# Changing a nanobody against RNA polymerase subunit sigma-24

The target is RNA polymerase subunit sigma-24 from Cytophagales.

Target sequence: MDEIQLWTAFQSGDEEAYTKLYQLHIRAMYRYGMSLVAASEAFVLDCVHDVFTEIWVKRTRLTTPTSVRHYLLKALKIRIIHLLERKEHPFQSLTETDYDALWTEPNDLELLEELEAVNSRKERLLRLIAQLPPRQQEALKLRFVENMNYNQIGDVMDVNHQSAKNLVFRAVEKLRGWVILPFLTFFIFFMNK

Starting nanobody, numbered sequentially along the chain: QVQLVESGGALVQPGGSLRLSCAASGFSFSIPSMRWYRQAPGKEREWVAAIYDFGNIATYEDSVKGRFTISRDDARNTVYLQMNSLKPEDTAVYYCAARGFFQGRYPAGAGPKFHWGQGTQVTVSS

Predicted starting complex, target first:
């Protein structure tokens, strides 16, 4: 049964379909939520469960999304931000306003130290990505880990498609400027789309 | 009909151990998290521990870390709280809770909807 069929069945009250949607998406939602906030696993999991509770309650009123995964990731982000805007939360969002303003450009020595003990090309790339401004990191992960197009990234990040495209291009351009190793395959792959 | 039934509360000496059980029934789909709360006389109910269905991740209130262990048995739909090194301040009625449907927003005084058990008394005294 494809994911849209599961979604339609869940809307009709099928509890097995609802459970399967949860099982299929909990890992990606957890991974994404943990990437958005410096928060406990419990906070992120509670937010995931809040999203699933809400869609169950509203199931007959929901539209059919073009991508269930992208809908759920956006819903999770909205839920996390909503809770962070309430008073007395110790968590801070990794989104646009606070973290980008605090970001500073790493110098070459700092970058070399980050890569010094890493033998894997994948791990080296992940460490470089972690040096980007937070919104550029998010956009890049949505583009290349979650395989979203720019409209979908914009929907999740609450920016228009051009802003999402600019965030990804700025992320790639910054990585290119930092690369003292030949990561040309990575940049060629990004620029082909 | 969702039901949660706690058991295992008793009188124990300081330094002793006790295991609480919470049997859950009537849930139509998986239970995302099971939790223990406690309420001492004259105090508000406070969260003690939670266990999640994902990764069996367990979290604890600071004063019980290292002394209490929450666990679950999915085959029996039962959650346990192993309490070691008990102190007089652990004296309370212990409540099991399961996360139920959530109505979207958090209005003042309304948290996520939980299903609650009846409670089991734990008393720690000489």
């Amino acid at each position: 049964m494809d994911e849209i069929q599961l979604w339609t069945a869940f809307q009709s009250g099928d509890e097995e379909a609802y459970t399967k949607l949860y099982q299929l998406h909990i890992r990606a939602m957890y991974r994404y939520g943990m990437s958005l906030v410096a928060a406990s696993e419990a906070f992120v999991l509670d937010c995931v469960h809040d999203v699933f509770t809400e869609i169950w309650v509203k199931r007959t009123r929901l539209t059919t999304p073009t991508s269930v995964r992208h809908y759920l990731l956006k819903a999770l982000k909205i839920r996390i931000i909503h809770l962070l805007e309430r008073k007395e939360h110790p968590f801070q969002s990794l989104t646009e306003t606070d973290y980008d303003a605090l970001w500073t450009e790493p110098n070459d020595l700092e970058l070399l130290e980050e890569l010094e003990a890493v033998n894997s090309r994948k791990e080296r790339l992940l460490r470089l990505i972690a040096q980007l401004p937070p919104r550029q990191q998010e956009a890049l992960k949505l583009r290349f880990v979650e395989n979203m197009n720019y409209n979908q990234i914009g929907d999740v990040m609450d920016v228009n498609h051009q802003s999402a495209k600019n965030l990804v291009f700025r992320a790639v351009e910054k990585l290119r400027g930092w690369v003292i190793l030949p990561f040309l395959t990575f940049f060629i792959f990004f620029m082909n789309k | 009909q969702v039901q949660l039934v706690e058991s295992g509360g008793a009188l124990v000496q300081p330094g002793g151990s006790l295991r609480l059980s919470c049997a859950a029934s009537g849930f139509s789909f998986s239970i995302p998290s099971m939790r223990w709360y406690r309420q001492a006389p004259g105090k508000e109910r406070e969260w003690v521990a939670a266990i999640y269905d994902f990764g069996n991740i367990a979290t604890y209130e600071d004063s019980v870390k290292g002394r209490f262990t929450i666990s679950r048995d999915d085959a029996r739909n039962t959650v346990y709280l192993q309490m070691n090194s008990l102190k007089p301040e652990d004296t309370a009625v212990y409540y099991c809770a399961a996360r139920g449907f959530f109505q979207g927003r958090y209005p003042a005084g309304a948290g996520p909807k939980f299903h609650w058990g009846q409670g089991t008394q734990v008393t720690v005294s000489s």

The structures here are computed, so every effect on binding is a prediction and none is a measurement.

## The CDR1 and CDR2 loops

What does S30M, in the binder's CDR1, do to the starting design?

Computed binding goes up. Ser30 only grazes the target's Thr19, whereas the longer methionine lies against both Thr19 and Tyr22. Covering more of that surface may explain the gain, although the binder's Thr59 loses contact with the target's Ala42. This variant becomes the template, the best design so far, on which the next change is made.

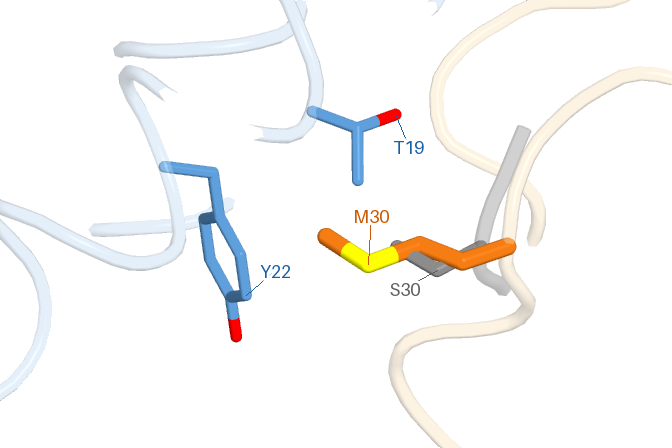
S30M beside the target's Thr19 and Tyr22, with the old side chain gray, the new one orange and target residues blue. Each close-up shows one of several predicted models, with close polar atoms joined by dashes; only those that persist from model to model count as bonds in the text.

What happens with Y52I, in CDR2?

Computed binding goes down sharply. In the template, Tyr52 rests against the target's Ala42, Leu45, Asp46 and His49 and forms a hydrogen bond with Asp46. Isoleucine is hydrophobic but has neither the ring nor the hydroxyl, which probably matters here. The variant cannot be placed reliably on the target, and Tyr52 stays.

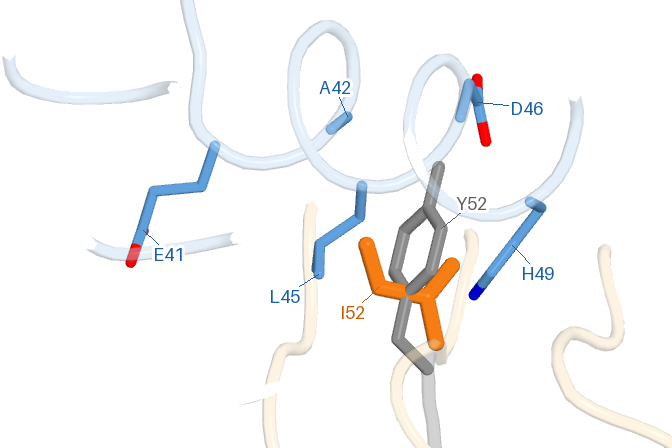
Y52I laid onto the template's pose, with the target's Glu41, Ala42, Leu45, Asp46 and His49.

How does the design respond to F29D, in CDR1?

Computed binding stays about level. Phe29 touches the target's Glu15, Tyr18 and Trp56, while aspartate, in a shifted pose, just brushes Thr19. The aromatic contacts appear dispensable, or the shift makes up for them. The template keeps Phe29.

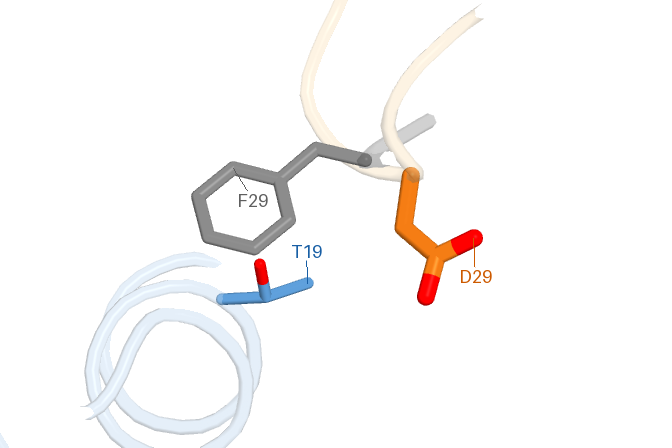
F29D near the target's Thr19, with the old binder laid onto the new pose.

And if CDR2 takes a proline, with Y52P?

Computed binding goes far down, and the change is dropped. No dependable pose emerges. Proline cannot supply tyrosine's hydrogen bond to the target's Asp46 or its broad face toward Leu45 and His49, and it may also distort the binder's backbone.

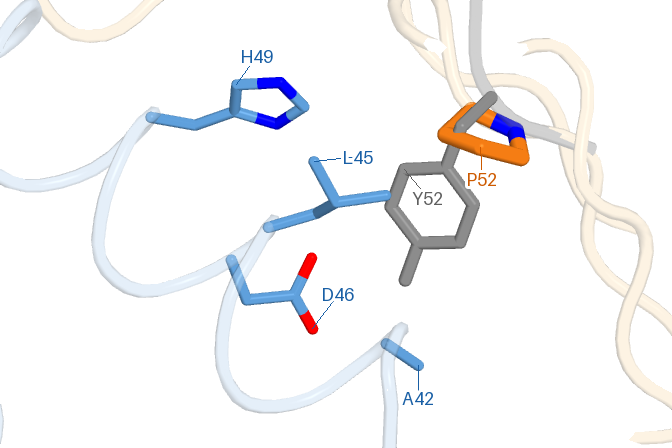
Y52P laid onto the template's pose, with the target's Ala42, Leu45, Asp46 and His49.

What about a different ring at that position, Y52H?

This also sends computed binding steeply down, leaving the template as it is. Histidine is aromatic and can form hydrogen bonds, yet the complex becomes uncertain. Its smaller ring may be unable to cover the target's Ala42 and Leu45 while also reaching Asp46.

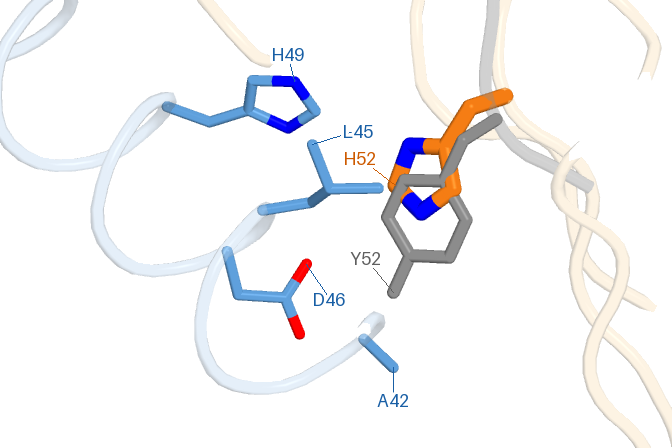
Y52H on the template's pose, beside the target's Ala42, Leu45, Asp46 and His49.

What comes of I57W, further along CDR2?

Computed binding goes down by a wide margin. Ile57 sits against the target's Tyr30, Glu41 and Leu45, and with tryptophan there is no trustworthy placement to compare. The large indole may not fit a space that suits a compact, branched side chain. Ile57 is retained.

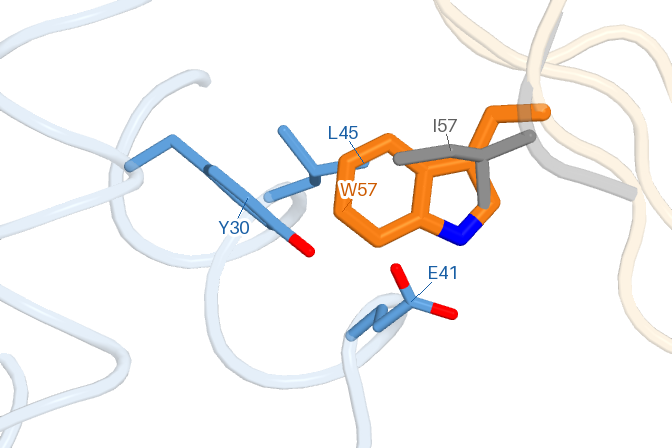
I57W laid onto the template's pose, with the target's Tyr30, Glu41 and Leu45.

How does F54D, in the same loop, fare?

It takes computed binding a long way down and is set aside. Phe54 nestles among the target's Ile26, Arg27, Tyr30 and Leu45, a largely hydrophobic patch. Aspartate could in principle pair with Arg27, but no convincing pose results. The likely cost is replacing a buried ring with a small, charged group that prefers water.

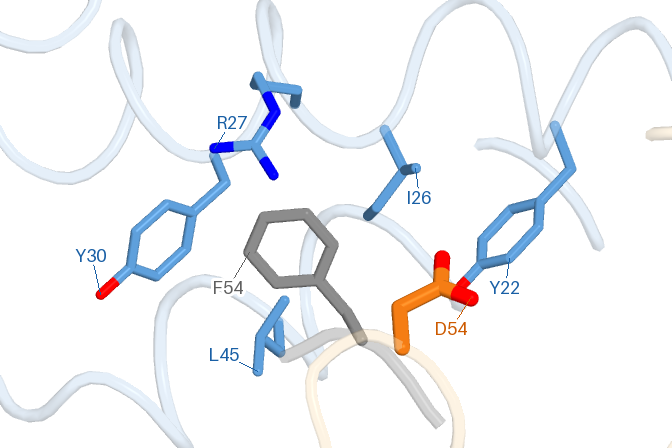
F54D on the template's pose, among the target's Tyr22, Ile26, Arg27, Tyr30 and Leu45.

What does a flexible polar side chain do in CDR2, with Y52Q?

Computed binding goes down heavily, so the template again keeps Tyr52. Glutamine could donate a hydrogen bond to the target's Asp46, but the variant has no well-defined pose. Together with isoleucine, proline and histidine, it suggests that the site needs tyrosine's combination of reach, flat surface and polar tip.

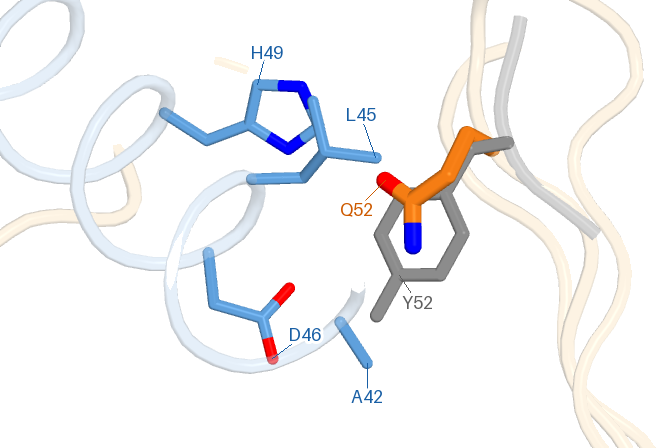
Y52Q laid onto the template's pose, with the target's Ala42, Leu45, Asp46 and His49.

## CDR3 and CDR1

What is the effect of R99W, near the start of CDR3?

Computed binding goes up, and this variant becomes the template. Arg99 forms salt bridges with the target's Asp46 and Asp50. Tryptophan gives these up, settles against the target's His49 and Phe52, and makes a hydrogen bond to Thr53. Burying a large ring beside aromatic residues plausibly outweighs the lost charge pairs.

The pose also shifts, so the gain may not all be local. The binder's Pro32, Thr59 and Pro112 pick up contacts with the target's Tyr22, Ala42 and Trp56, respectively. Meanwhile, the binder's Asp53 loses its contact and hydrogen bond with Tyr22, and its Phe101 leaves His49.

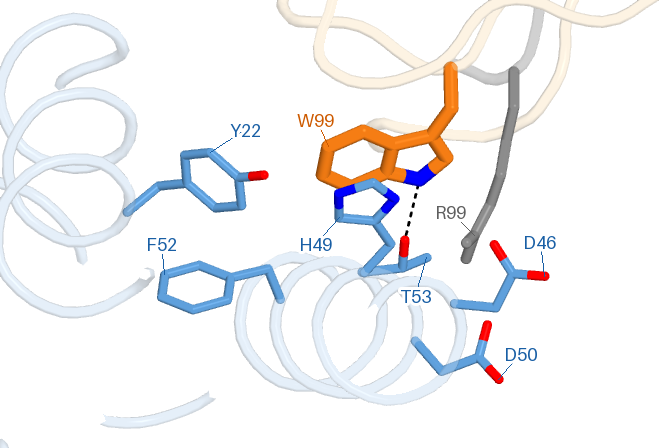
R99W with the target's Tyr22, Asp46, His49, Asp50, Phe52 and Thr53.

With Trp99 in place, what does M30K do in CDR1?

It moves computed binding up. Met30 lies against the target's Thr19 and Tyr22, while lysine has no lasting contact with the target. Elsewhere, the binder's Phe29 gains the target's Gln23 and its Trp99 gains Tyr22, although its Tyr52 loses His49.

The contacts at position 30 do not explain the gain. Lysine is comfortable in water and may leave room for other side chains around Tyr22, so methionine's earlier advantage over serine may depend on the earlier pose. Lys30 joins Trp99 in the template.

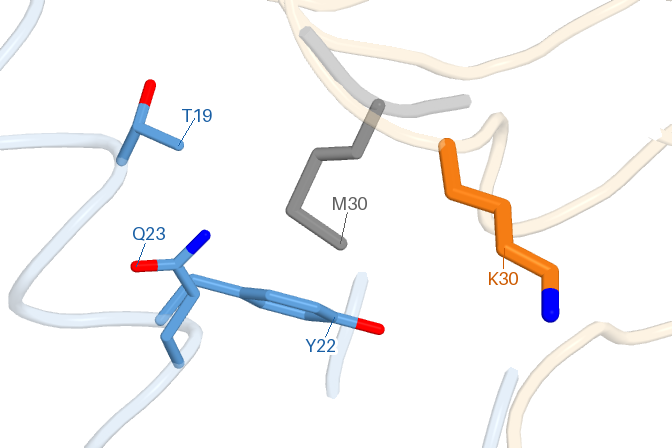
M30K with the target's Thr19, Tyr22 and Gln23.

What follows from F29P, one position earlier?

Computed binding is essentially unchanged. Phe29 now leans on the target's Thr19, Tyr22 and Gln23, and proline holds none of these contacts. As in the round with F29D, a ring that looks well engaged seems to add little overall. The change is not carried forward.

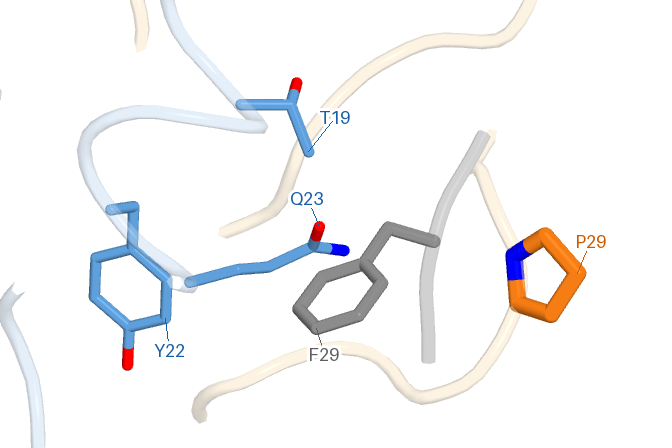
F29P beside the target's Thr19, Tyr22 and Gln23.

How does K113L, late in CDR3, turn out?

Computed binding goes down. Lys113 has no consistent partner on the target, whereas leucine touches the target's Thr53. The pose shifts and the binder's Tyr52 regains His49, but the backbone of its Pro112 loses a hydrogen bond to Thr53. That bond may be worth more than the added packing. The template keeps Lys113.

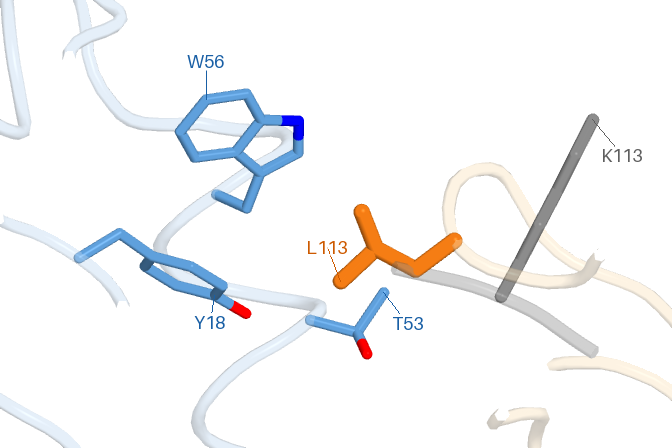
K113L with the target's Tyr18, Thr53 and Trp56.

What if R35D reverses the charge at the end of CDR1?

Computed binding goes down steeply. Arg35 makes a salt bridge with the target's Asp46, while aspartate finds no stable contact and the binder adopts a different pose. Replacing an attraction with a likely repulsion between acids would account for this. Arg35 remains.

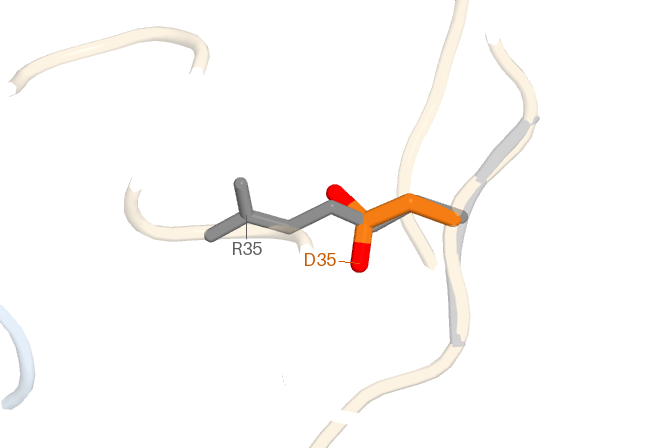
R35D with the old binder laid onto the new pose and no target residue close enough to be drawn.

## Rings across the CDR loops

What does F54D do in CDR2 now that the template carries Lys30 and Trp99?

Once more, computed binding goes far down and the change is discarded. Phe54 still occupies the patch formed by the target's Ile26, Arg27, Tyr30 and Leu45, and aspartate again leaves the pose unresolved. The changes elsewhere do not appear to relieve the need for a hydrophobic group here.

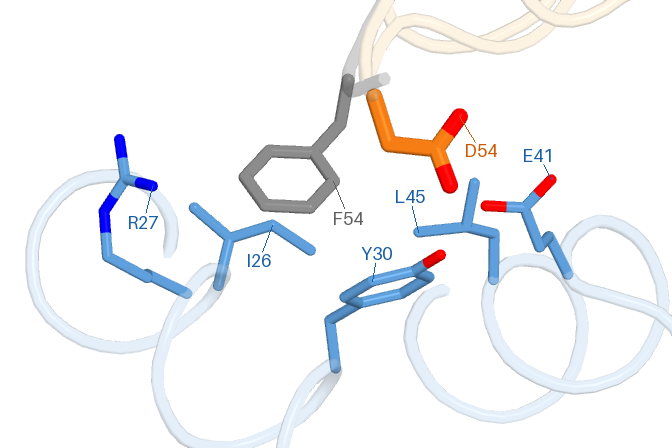
F54D laid onto the template's pose, with the target's Ile26, Arg27, Tyr30, Glu41 and Leu45.

Where does P32Q, in CDR1, take the design?

Computed binding goes down greatly. Pro32 sits against the ring of the target's Tyr22, and the glutamine variant has no reliable bound arrangement. Proline offers both a compact nonpolar surface and a stiff backbone, and this round cannot tell which matters more. Pro32 stays.

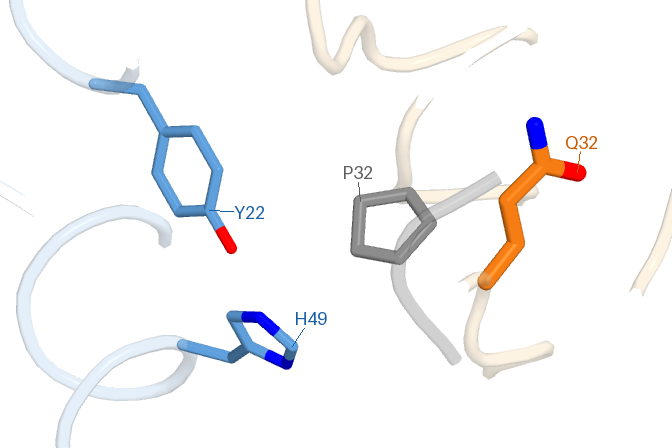
P32Q with the target's Tyr22 and His49.

How does Y52H behave in the current template's CDR2?

It drives computed binding sharply down, as before, and is not kept. Tyr52 no longer touches the target's His49, but it still meets Ala42 and Leu45 and hydrogen-bonds to Asp46. With histidine the placement is again doubtful, which suggests that the preference for tyrosine does not depend on the His49 contact.

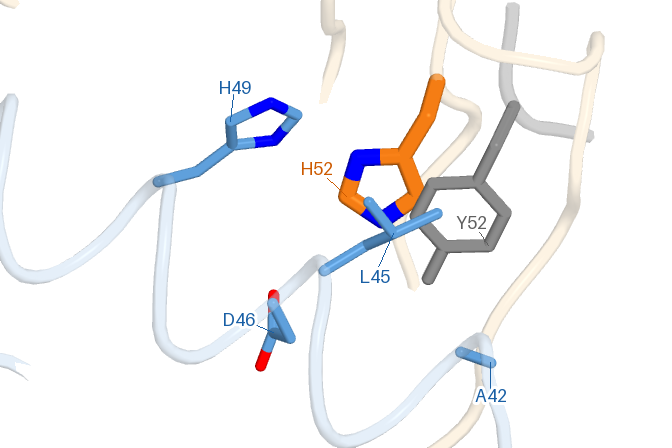
Y52H beside the target's Ala42, Leu45, Asp46 and His49.

What is the result of F101V, in CDR3?

Computed binding goes down by a large amount. Phe101 spreads over the target's Tyr18, Thr19 and Tyr22, while valine yields no credible pose. Although hydrophobic, valine is probably too short to span that aromatic surface. The template retains Phe101.

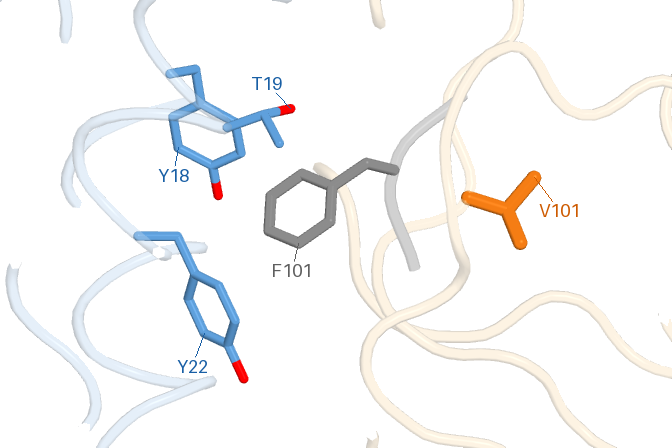
F101V with the target's Tyr18, Thr19 and Tyr22.

What happens when F54L puts an aliphatic side chain in CDR2?

Computed binding goes a long way down, and Phe54 stays. Leucine keeps the contacts with the target's Arg27 and Tyr30 but loses those with Ile26 and Leu45. Read alongside F54D, this suggests that the patch calls for the size and shape of the ring as well as its hydrophobicity.

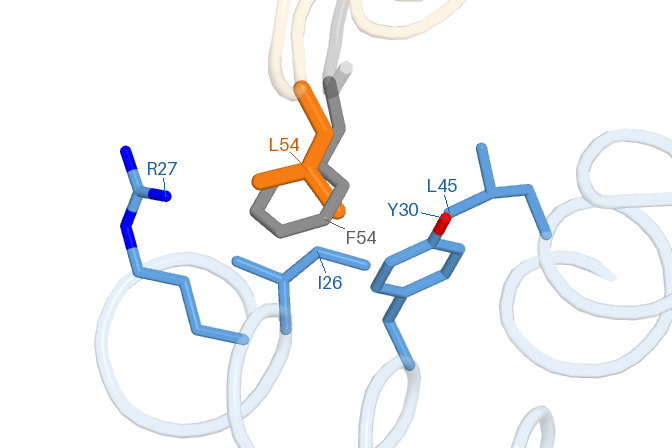
F54L among the target's Ile26, Arg27, Tyr30 and Leu45.

## The whole interface

The best design overall differs from the start by S30K and R99W. Its computed binding is far above that of the starting nanobody, and its interface is predicted with moderate confidence.

Its sequence: QVQLVESGGALVQPGGSLRLSCAASGFSFKIPSMRWYRQAPGKEREWVAAIYDFGNIATYEDSVKGRFTISRDDARNTVYLQMNSLKPEDTAVYYCAAWGFFQGRYPAGAGPKFHWGQGTQVTVSS

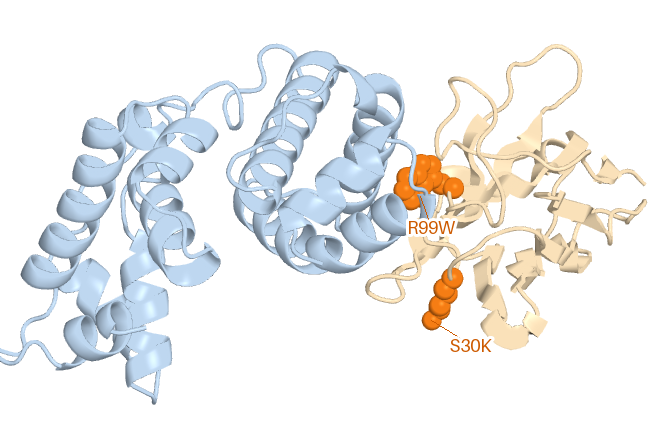
The whole final complex, with the target pale blue, the binder pale orange and the changed side chains, Lys30 and Trp99, as orange spheres.

What does this target want from a binder?

The predictions favor aromatic side chains laid across the target's helices. In CDR2, that means phenylalanine at 54 for the target's Ile26, Arg27, Tyr30 and Leu45, and tyrosine at 52 to cover Ala42 and Leu45 while bonding to Asp46. In CDR3, it means tryptophan at 99 for the target's Tyr22, His49, Phe52 and Thr53, and phenylalanine at 101 for Tyr18, Thr19 and Tyr22.

Around these rings, they favor arginine at binder position 35 to pair with the target's Asp46, proline at 32 against Tyr22, and a compact isoleucine at 57. The binder's Tyr106, Ala110 and Pro112 gather around the target's Trp56, though no round changes them directly. Lysine is the preferred residue among those tried at 30 and 113, despite holding no lasting contact, and position 29 tolerates both aspartate and proline.

The predictions argue against smaller side chains at 52, 54 or 101, an acid at 35 or 54, glutamine at 32 and a bulky ring at 57. They also caution against adding a hydrophobic contact, as at 113, when it comes with the loss of a backbone hydrogen bond nearby.